# Substitutions in an antibody Fv against flagellar protein FliL

The target is flagellar protein FliL: MEEAEAAKASEDNSSKKKVSKETPEQENFVTIYYEFPGTFTTNLRGSRKMLQVGIGVSTQYDDTVMINVESHELALRSTILGVLSEFAEEDIQGTNGKAALASALKEGINNKLILLENFGGIEEVLFTSFVLN

The starting Fv is: VH: QVQLQQSGAELARPGASVKLSCKASGYGSTEFPMQWLKQRPGQGLEWIGAISLKSGRTKFTQKFKDKATLTADKSSTTAYMQLSSLASEDSAVYYCARAGEGGGGLAYWGQGTTLTVSS VL: QAVVTQESALTTSPGETVTLTCRSSTGAVTTDNFANWVQEKPDHLFTGLIGGTSNRAPGVPARFSGSLIGDKAALIITGAQTEDEAIYFCALYHGSDLVFGGGTKLTVL

Modelled complex:
């Protein structure tokens, strides 16, 4: 079954809503994932250690969100590095530290998508790899 | 050793269509979206749009949304741009480019494909 | 429609520091314009240098840096070398569109 077929976004800006009304009789939200190419490497604030992370994002809106993410990858990569560089080594320790970083990344990415496209739509930020050297 | 290899020069008549290609090799060839740009002689660059080789998703500037169609073949790591309804203003050098790792912008570029539309 | 403006030409000497600028017709350039700098050498050899105002692309020499200076984006070449003779394009986001300047021809004598 072709469950992963991508929908082409229309010119209609009504796609800014969550996809809860895509079909009138359905209330299910479809989660769409995108993984940023490669990894992100930066020095942590006040540290000689390098943080290297792989980053994915999800949306429950429609494919327009990920079209926007992919079309603005240049700007979003810069934003992601900026957010990562604001954290000190002690800030990223343990499960709570990773959650705080994921939350900051989500806010940063959504704020830049709102700036660029008037809509964010990222629900979660996920680490596909997390290496501290 | 990221490389973007573009197809050879094209000569076309007004009203025709042409399909340009850009084959990616090296690190990240399917993961990084492919950007397309236009440069007319003595002028700056124009960004046309982008395509993900991984997902097939596309985005265009308003100027090019009815002029260009972007497609990709993931298995050959090749992106394609079809230009339709050719006119003299479509004569230009067309580039593919993609980001590098990090936030450093359009790090890698193809060699360009020259399109000449002659009446 | 936004216009991005660069110096048409600049001349420098080996070892000197030279600054190329990039202005927007819509107002002051900020980090939200995600300035990009691209180098074109003879025979259409394009290489990306800087993205997101100040982020160096992989393999780009440290003498290249990017910043904001006043209301403009800037590419700074600290200790220019003869091989830096090239055309330099900047690009700025204006909304969802990436808009290129006309390019600055840098001569190194």

Every structure and binding effect described here is computed, and none has been measured. Numbering is sequential along each chain; H: and L: mark the binder's heavy and light chains, and unprefixed residues belong to FliL.

## H:G102N and L:Y93H

Together, H:G102N and L:Y93H are predicted to weaken binding greatly relative to the starting design, the initial baseline. There, H:Gly102 in CDR-H3 only grazes Arg77 and Leu81, while L:Tyr93 in CDR-L3 rests against helical residues His72, Ala75 and Leu116. The variant cannot be placed reliably on FliL, but a smaller, more polar histidine may cover this patch poorly.

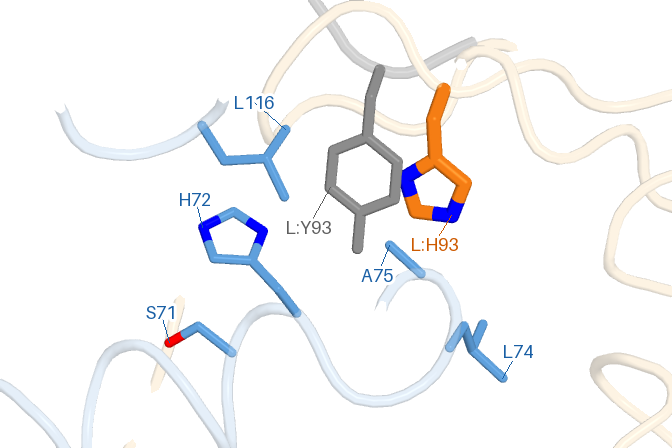
L:Y93H near His72, Ala75 and Leu116, with the old side chain gray, the new one orange and target residues blue. Dashes in these pictures mark polar contacts in a single prediction; the discussion ignores those that don't recur across predictions.

## L:D32N and L:Y93R

The variant with L:D32N and L:Y93R is expected to be a much weaker binder. Asparagine removes the charge that lets L:Asp32 in CDR-L1 form a salt bridge with Lys112, and arginine brings a charge to nonpolar Ala75 and Leu116. Either could be costly, though no dependable complex emerges to show it.

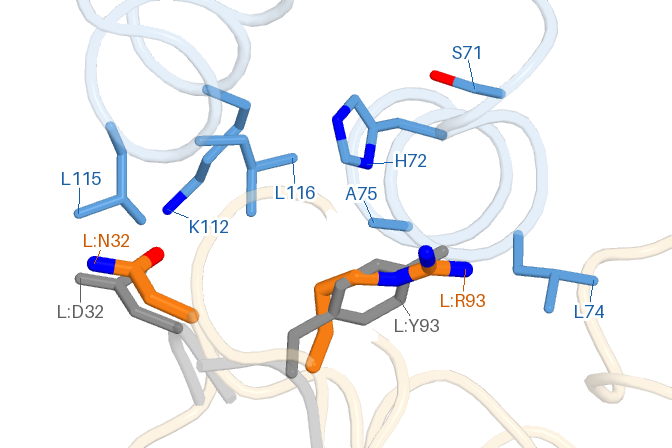
L:D32N and L:Y93R overlaid on the baseline pose, with Ala75, Lys112 and Leu116.

## H:E101S and H:G103D

Pairing H:E101S with H:G103D in CDR-H3 is predicted to weaken binding sharply. H:Glu101 hydrogen-bonds to the backbone and side chain of Thr39, in a target loop that serine may be too short to reach. Aspartate also adds bulk where H:Gly103 skims Arg77, Ser78 and Leu81. The new contacts are uncertain.

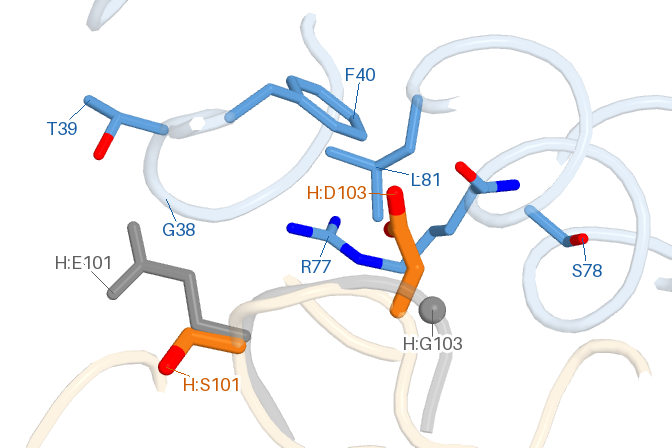
H:E101S and H:G103D overlaid on the baseline pose, with Thr39, Arg77 and Ser78.

## L:Y93L

On its own, L:Y93L is expected to give a far weaker binder. No reliable binding arrangement is found. Because leucine is hydrophobic too, the patch at His72, Ala75 and Leu116 seems to need something more specific, perhaps tyrosine's broad, flat ring.

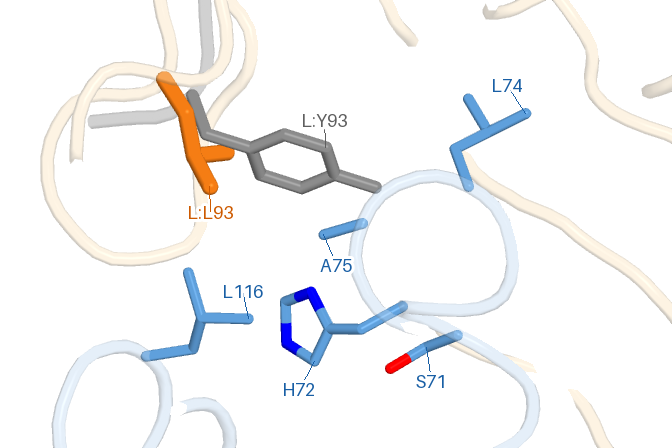
L:Y93L beside His72, Ala75 and Leu116.

## L:Y93M and L:S96D

L:Y93M with L:S96D is predicted to weaken binding severely. Flexible methionine probably replaces the ring poorly. L:Ser96 makes a backbone-to-backbone hydrogen bond with Leu116, and aspartate there might be repelled by neighboring Glu117, although the variant's geometry is unresolved.

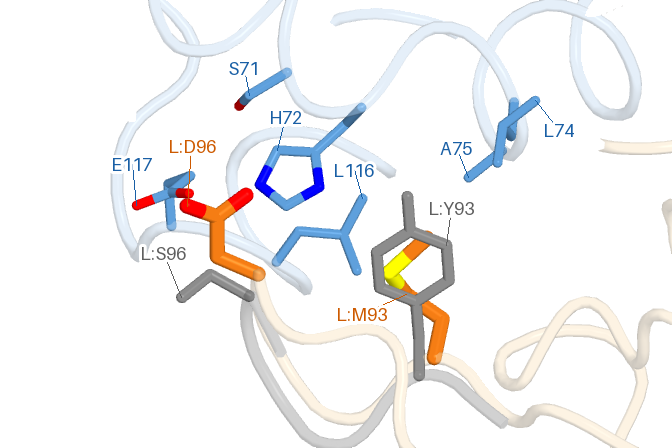
L:Y93M and L:S96D overlaid on the baseline pose, with His72, Leu116 and Glu117.

## H:R57K and H:G105Y

With H:R57K and H:G105Y, the Fv is expected to be a much weaker binder. H:Arg57 in CDR-H2 lies along Met66 and Ile67 and forms salt bridges with Asp63 and Glu70. Lysine keeps the charge but lacks the forked tip suited to spanning these acids, while tyrosine may crowd Leu74, which H:Gly105 in CDR-H3 just brushes. The modelled complex is too uncertain to test either idea.

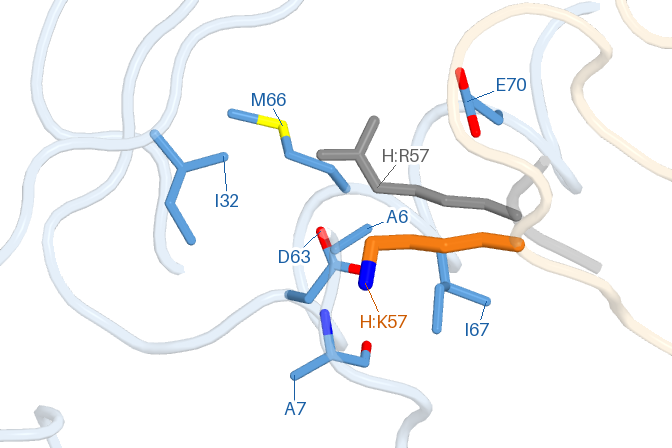
H:R57K overlaid on the baseline pose, with Asp63, Met66, Ile67 and Glu70.

## H:G105M and L:D32I

Combining H:G105M and L:D32I is predicted to weaken binding greatly. Isoleucine might preserve L:Asp32's contact with Leu115 but cannot pair with the charge of Lys112, and methionine again adds bulk beside Leu74. No trustworthy placement is obtained.

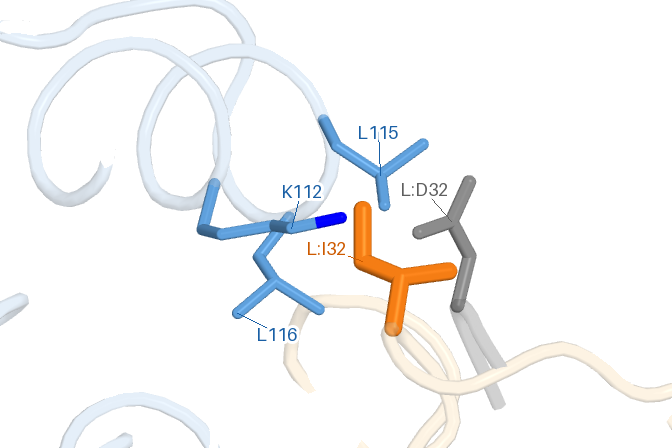
L:D32I overlaid on the baseline pose, with Lys112, Leu115 and Leu116.

## H:T58A and L:F34D

H:T58A and L:F34D together are predicted to strengthen binding. In CDR-L1, L:Phe34 lies against Ala75 and Lys112; its replacement, L:Asp34, takes over the Lys112 salt bridge from L:Asp32, which now holds that residue through a backbone hydrogen bond. The backbones of H:Gly100 and H:Gly103 gain hydrogen bonds to Arg77 and Ser78, respectively, while L:Asn55 loses its bond to Ser78.

Position H:58 has little target contact in either form, so the new charge pair is the likelier cause, though neither substitution is tested alone. Both enter the baseline.

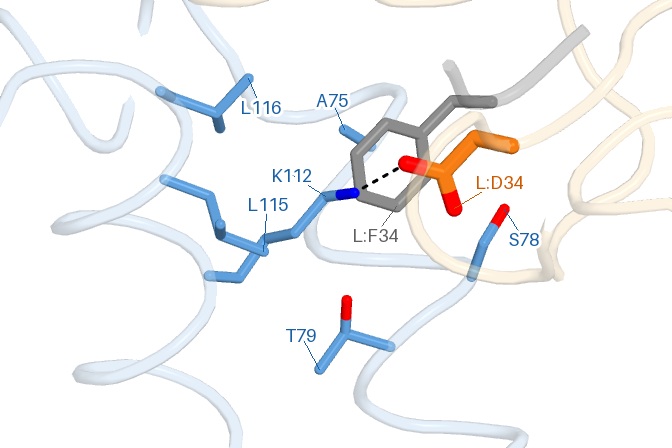
L:F34D beside Ala75, Ser78 and Lys112.

## H:F32R

H:F32R is expected to make a far weaker binder than the new baseline. H:Phe32 in CDR-H1 sits against Pro37 and Arg77. The variant has no dependable pose, but arginine plausibly sacrifices aromatic packing while bringing like charges together.

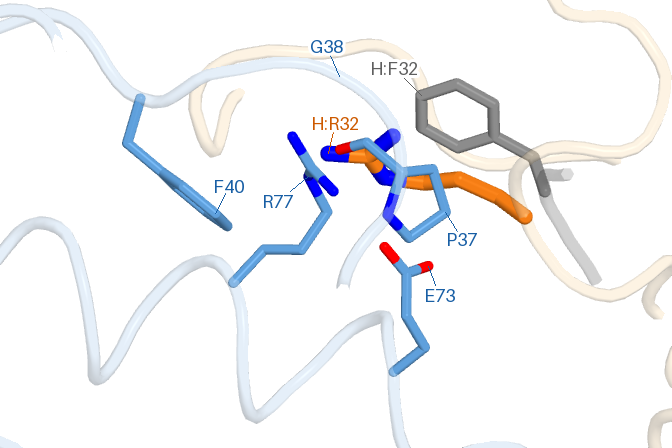
H:F32R overlaid on the baseline pose, with Pro37, Glu73 and Arg77.

## H:A50S and L:G51D

Introducing H:A50S and L:G51D is predicted to weaken binding sharply. H:Ala50 in CDR-H2 and framework residue L:Gly51 only graze Ser71 and Ser78, respectively. These faint contacts do not explain the loss, and the new ones cannot be assigned.

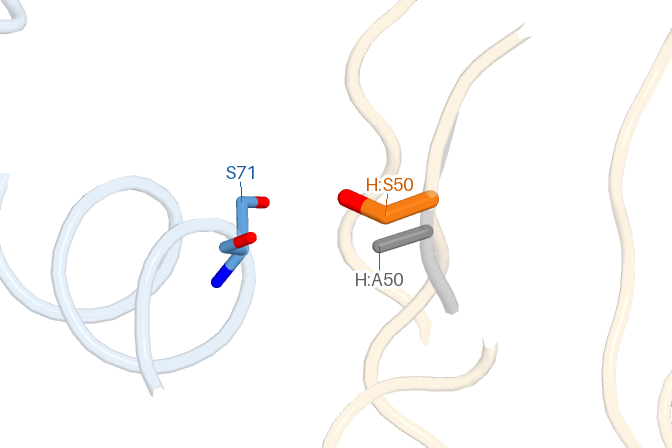
H:A50S overlaid on the baseline pose, with Ser71.

## H:F32Y and H:S52D

An Fv carrying H:F32Y and H:S52D is expected to be a much weaker binder. H:Ser52 in CDR-H2 hydrogen-bonds to Glu70, so aspartate would set acid against acid. Tyrosine's extra hydroxyl might also fit badly near Pro37 and Arg77. With the pose unsettled, both remain inferences.

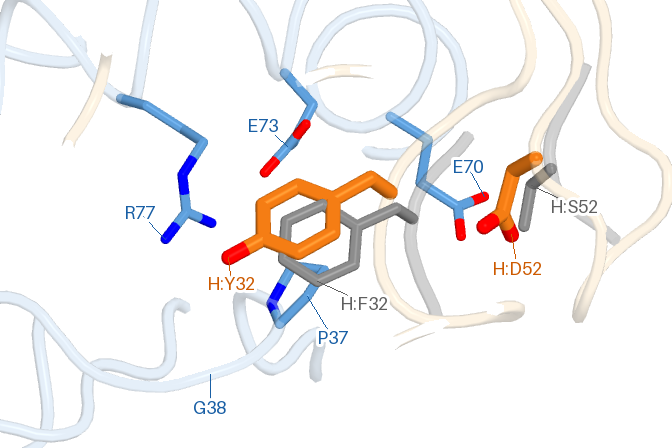
H:F32Y and H:S52D overlaid on the baseline pose, with Pro37, Glu70 and Arg77.

## H:G105D and L:S96A

H:G105D plus L:S96A is predicted to weaken binding greatly. H:Asp105 contacts Leu74 and hydrogen-bonds to Ser78, while position L:96 touches FliL only lightly before and after. However, the Fv shifts: H:Ser52 loses its bond to Glu70, and H:Arg57 loses its Asp63 salt bridge and Met66 packing. A local gain appears to be outweighed by losses elsewhere.

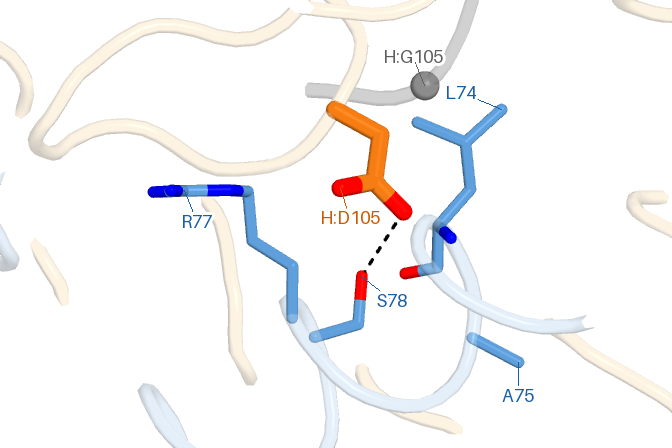
H:G105D beside Leu74, Arg77 and Ser78.

## H:P33R

The substitution H:P33R is expected to yield a far weaker binder. H:Pro33 in CDR-H1 rests on Glu73. Arginine could in principle pair with that acid, yet no convincing complex results, suggesting that proline's compactness or rigidity matters more.

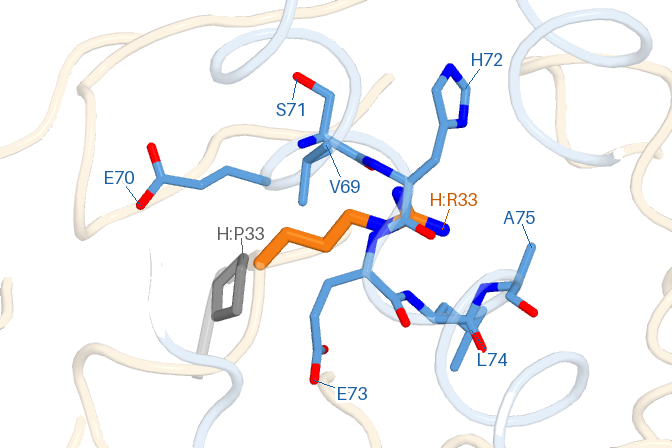
H:P33R overlaid on the baseline pose, with Glu70, Glu73 and Leu74.

## H:S52T

H:S52T alone is predicted to strengthen binding. Threonine retains serine's hydrogen bond and packing with Glu70 and adds a methyl group. H:Pro33 and H:Arg57 now also press against Glu70, and H:Lys59 against Ile67, although H:Glu101 loses its bond to the Thr39 backbone. The branched side chain may help seat CDR-H2 on this helical surface. It joins the baseline.

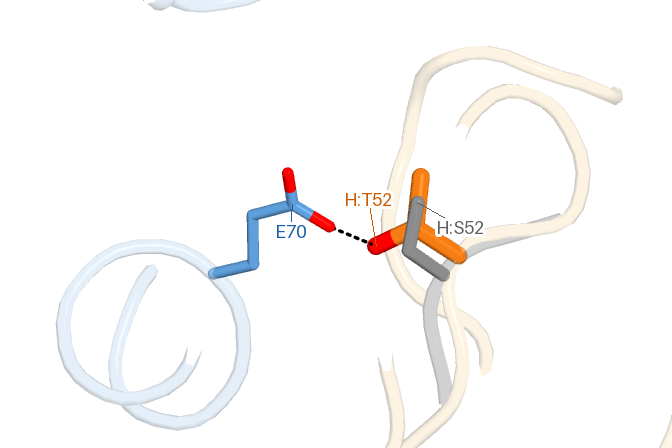
H:S52T beside Glu70.

## H:E31L and H:G100H

With H:E31L and H:G100H, a much weaker binder is expected. Leucine keeps the contact that H:Glu31 in CDR-H1 makes with Pro37. Histidine in CDR-H3 loses H:Gly100's backbone bond to Arg77, though H:Glu101 gains one. H:Arg57 also stops packing against Asp63 and Met66, which may contribute, but the contacts do not clearly explain so large an effect.

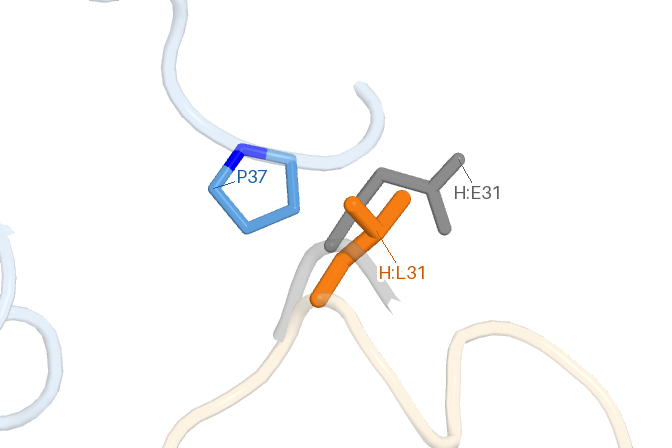
H:E31L beside Pro37.

## H:S55Y and H:G100A

The pair H:S55Y and H:G100A is predicted to weaken binding. In CDR-H2, tyrosine trades H:Ser55's hydrogen bond to Glu70 for simple packing, and the backbone bond from H:100 to Arg77 disappears. H:Glu101 regains its bonds to Thr39, but H:Glu31, H:Pro33 and H:Arg57 each lose some packing. A bulky ring probably suits the surroundings of Glu70 less well than a small hydroxyl side chain.

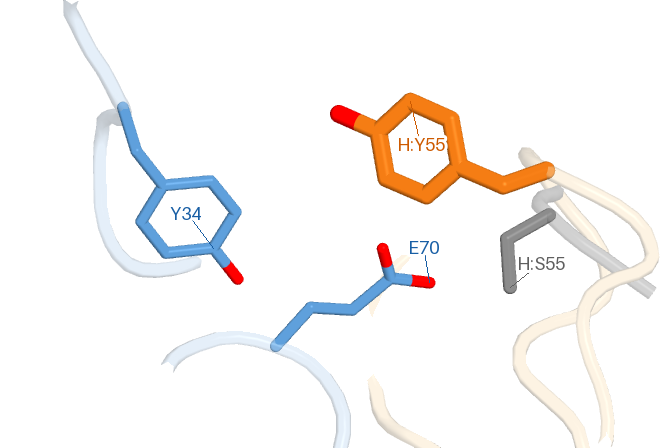
H:S55Y beside the target's Tyr34 and Glu70.

## H:M34L and H:G100E

The variant combining H:M34L and H:G100E is expected to be a stronger binder. Position H:34 in CDR-H1 has no persistent target contact in either form, and H:Glu100 only grazes Arg77, without a salt bridge. Backbone bonds from H:100 and H:Gly102 to Arg77 are lost, while H:Glu101 recovers its packing and hydrogen bonds with Thr39.

That recovery also occurs in the preceding variant, so it cannot guarantee a gain. Longer-range attraction to Arg77 or altered packing within the Fv may help, but their shares cannot be separated. Both substitutions are kept.

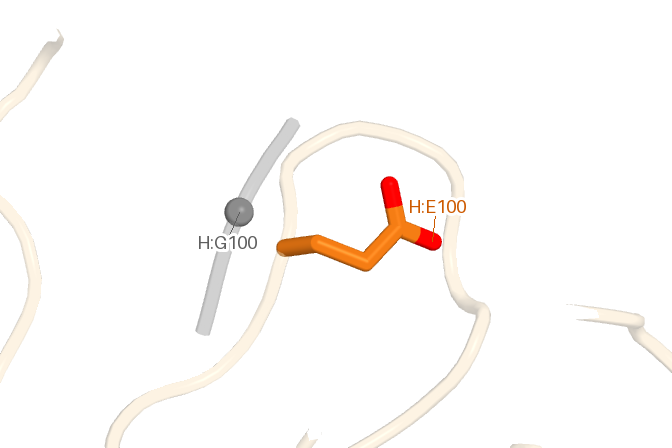
H:G100E, with no target residue close enough to be drawn.

## What FliL asks of a binder

The best design carries H:M34L, H:S52T, H:T58A, H:G100E and L:F34D, and is expected to be a far stronger binder than the starting Fv.

Its sequence is: VH: QVQLQQSGAELARPGASVKLSCKASGYGSTEFPLQWLKQRPGQGLEWIGAITLKSGRAKFTQKFKDKATLTADKSSTTAYMQLSSLASEDSAVYYCARAEEGGGGLAYWGQGTTLTVSS VL: QAVVTQESALTTSPGETVTLTCRSSTGAVTTDNDANWVQEKPDHLFTGLIGGTSNRAPGVPARFSGSLIGDKAALIITGAQTEDEAIYFCALYHGSDLVFGGGTKLTVL

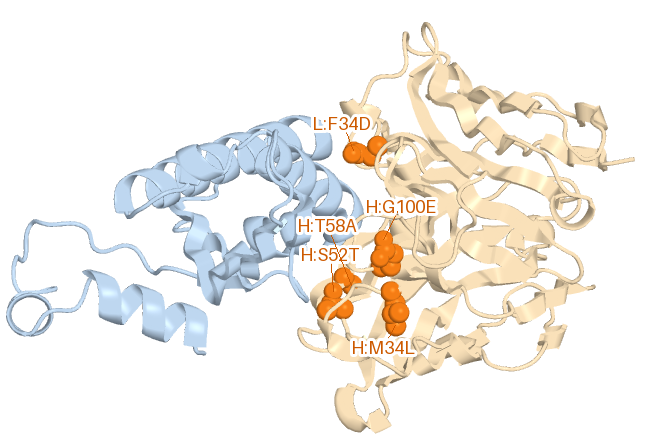
The final complex, with FliL pale blue, the Fv pale orange and side chains that differ from the start as orange spheres.

The predictions favor matching the charges on FliL's helices: H:Arg57 with Asp63 and Glu70, H:Lys59 with Glu117, and L:Asp34 with Lys112. Around Glu70 they favor small hydroxyl side chains; in the final model H:Ser55 supplies the hydrogen bond and H:Thr52 the packing. At H:101, a long polar glutamate reaches the Thr39 loop.

Aromatic rings are preferred at L:Tyr93, against Ala75 and Leu116, and at H:Phe32, against Pro37, Glu73 and Arg77. H:Pro33 and H:Leu106 add nonpolar packing against Glu73 and Leu74, respectively.

The predictions disfavor replacing L:Tyr93 or putting arginine at H:32 or H:33. With less certainty, because these substitutions come in pairs, they also argue against an acid at H:52, bulk at H:55, a shorter side chain at H:57 or H:101, and replacing the glycines at H:102, H:103 and H:105.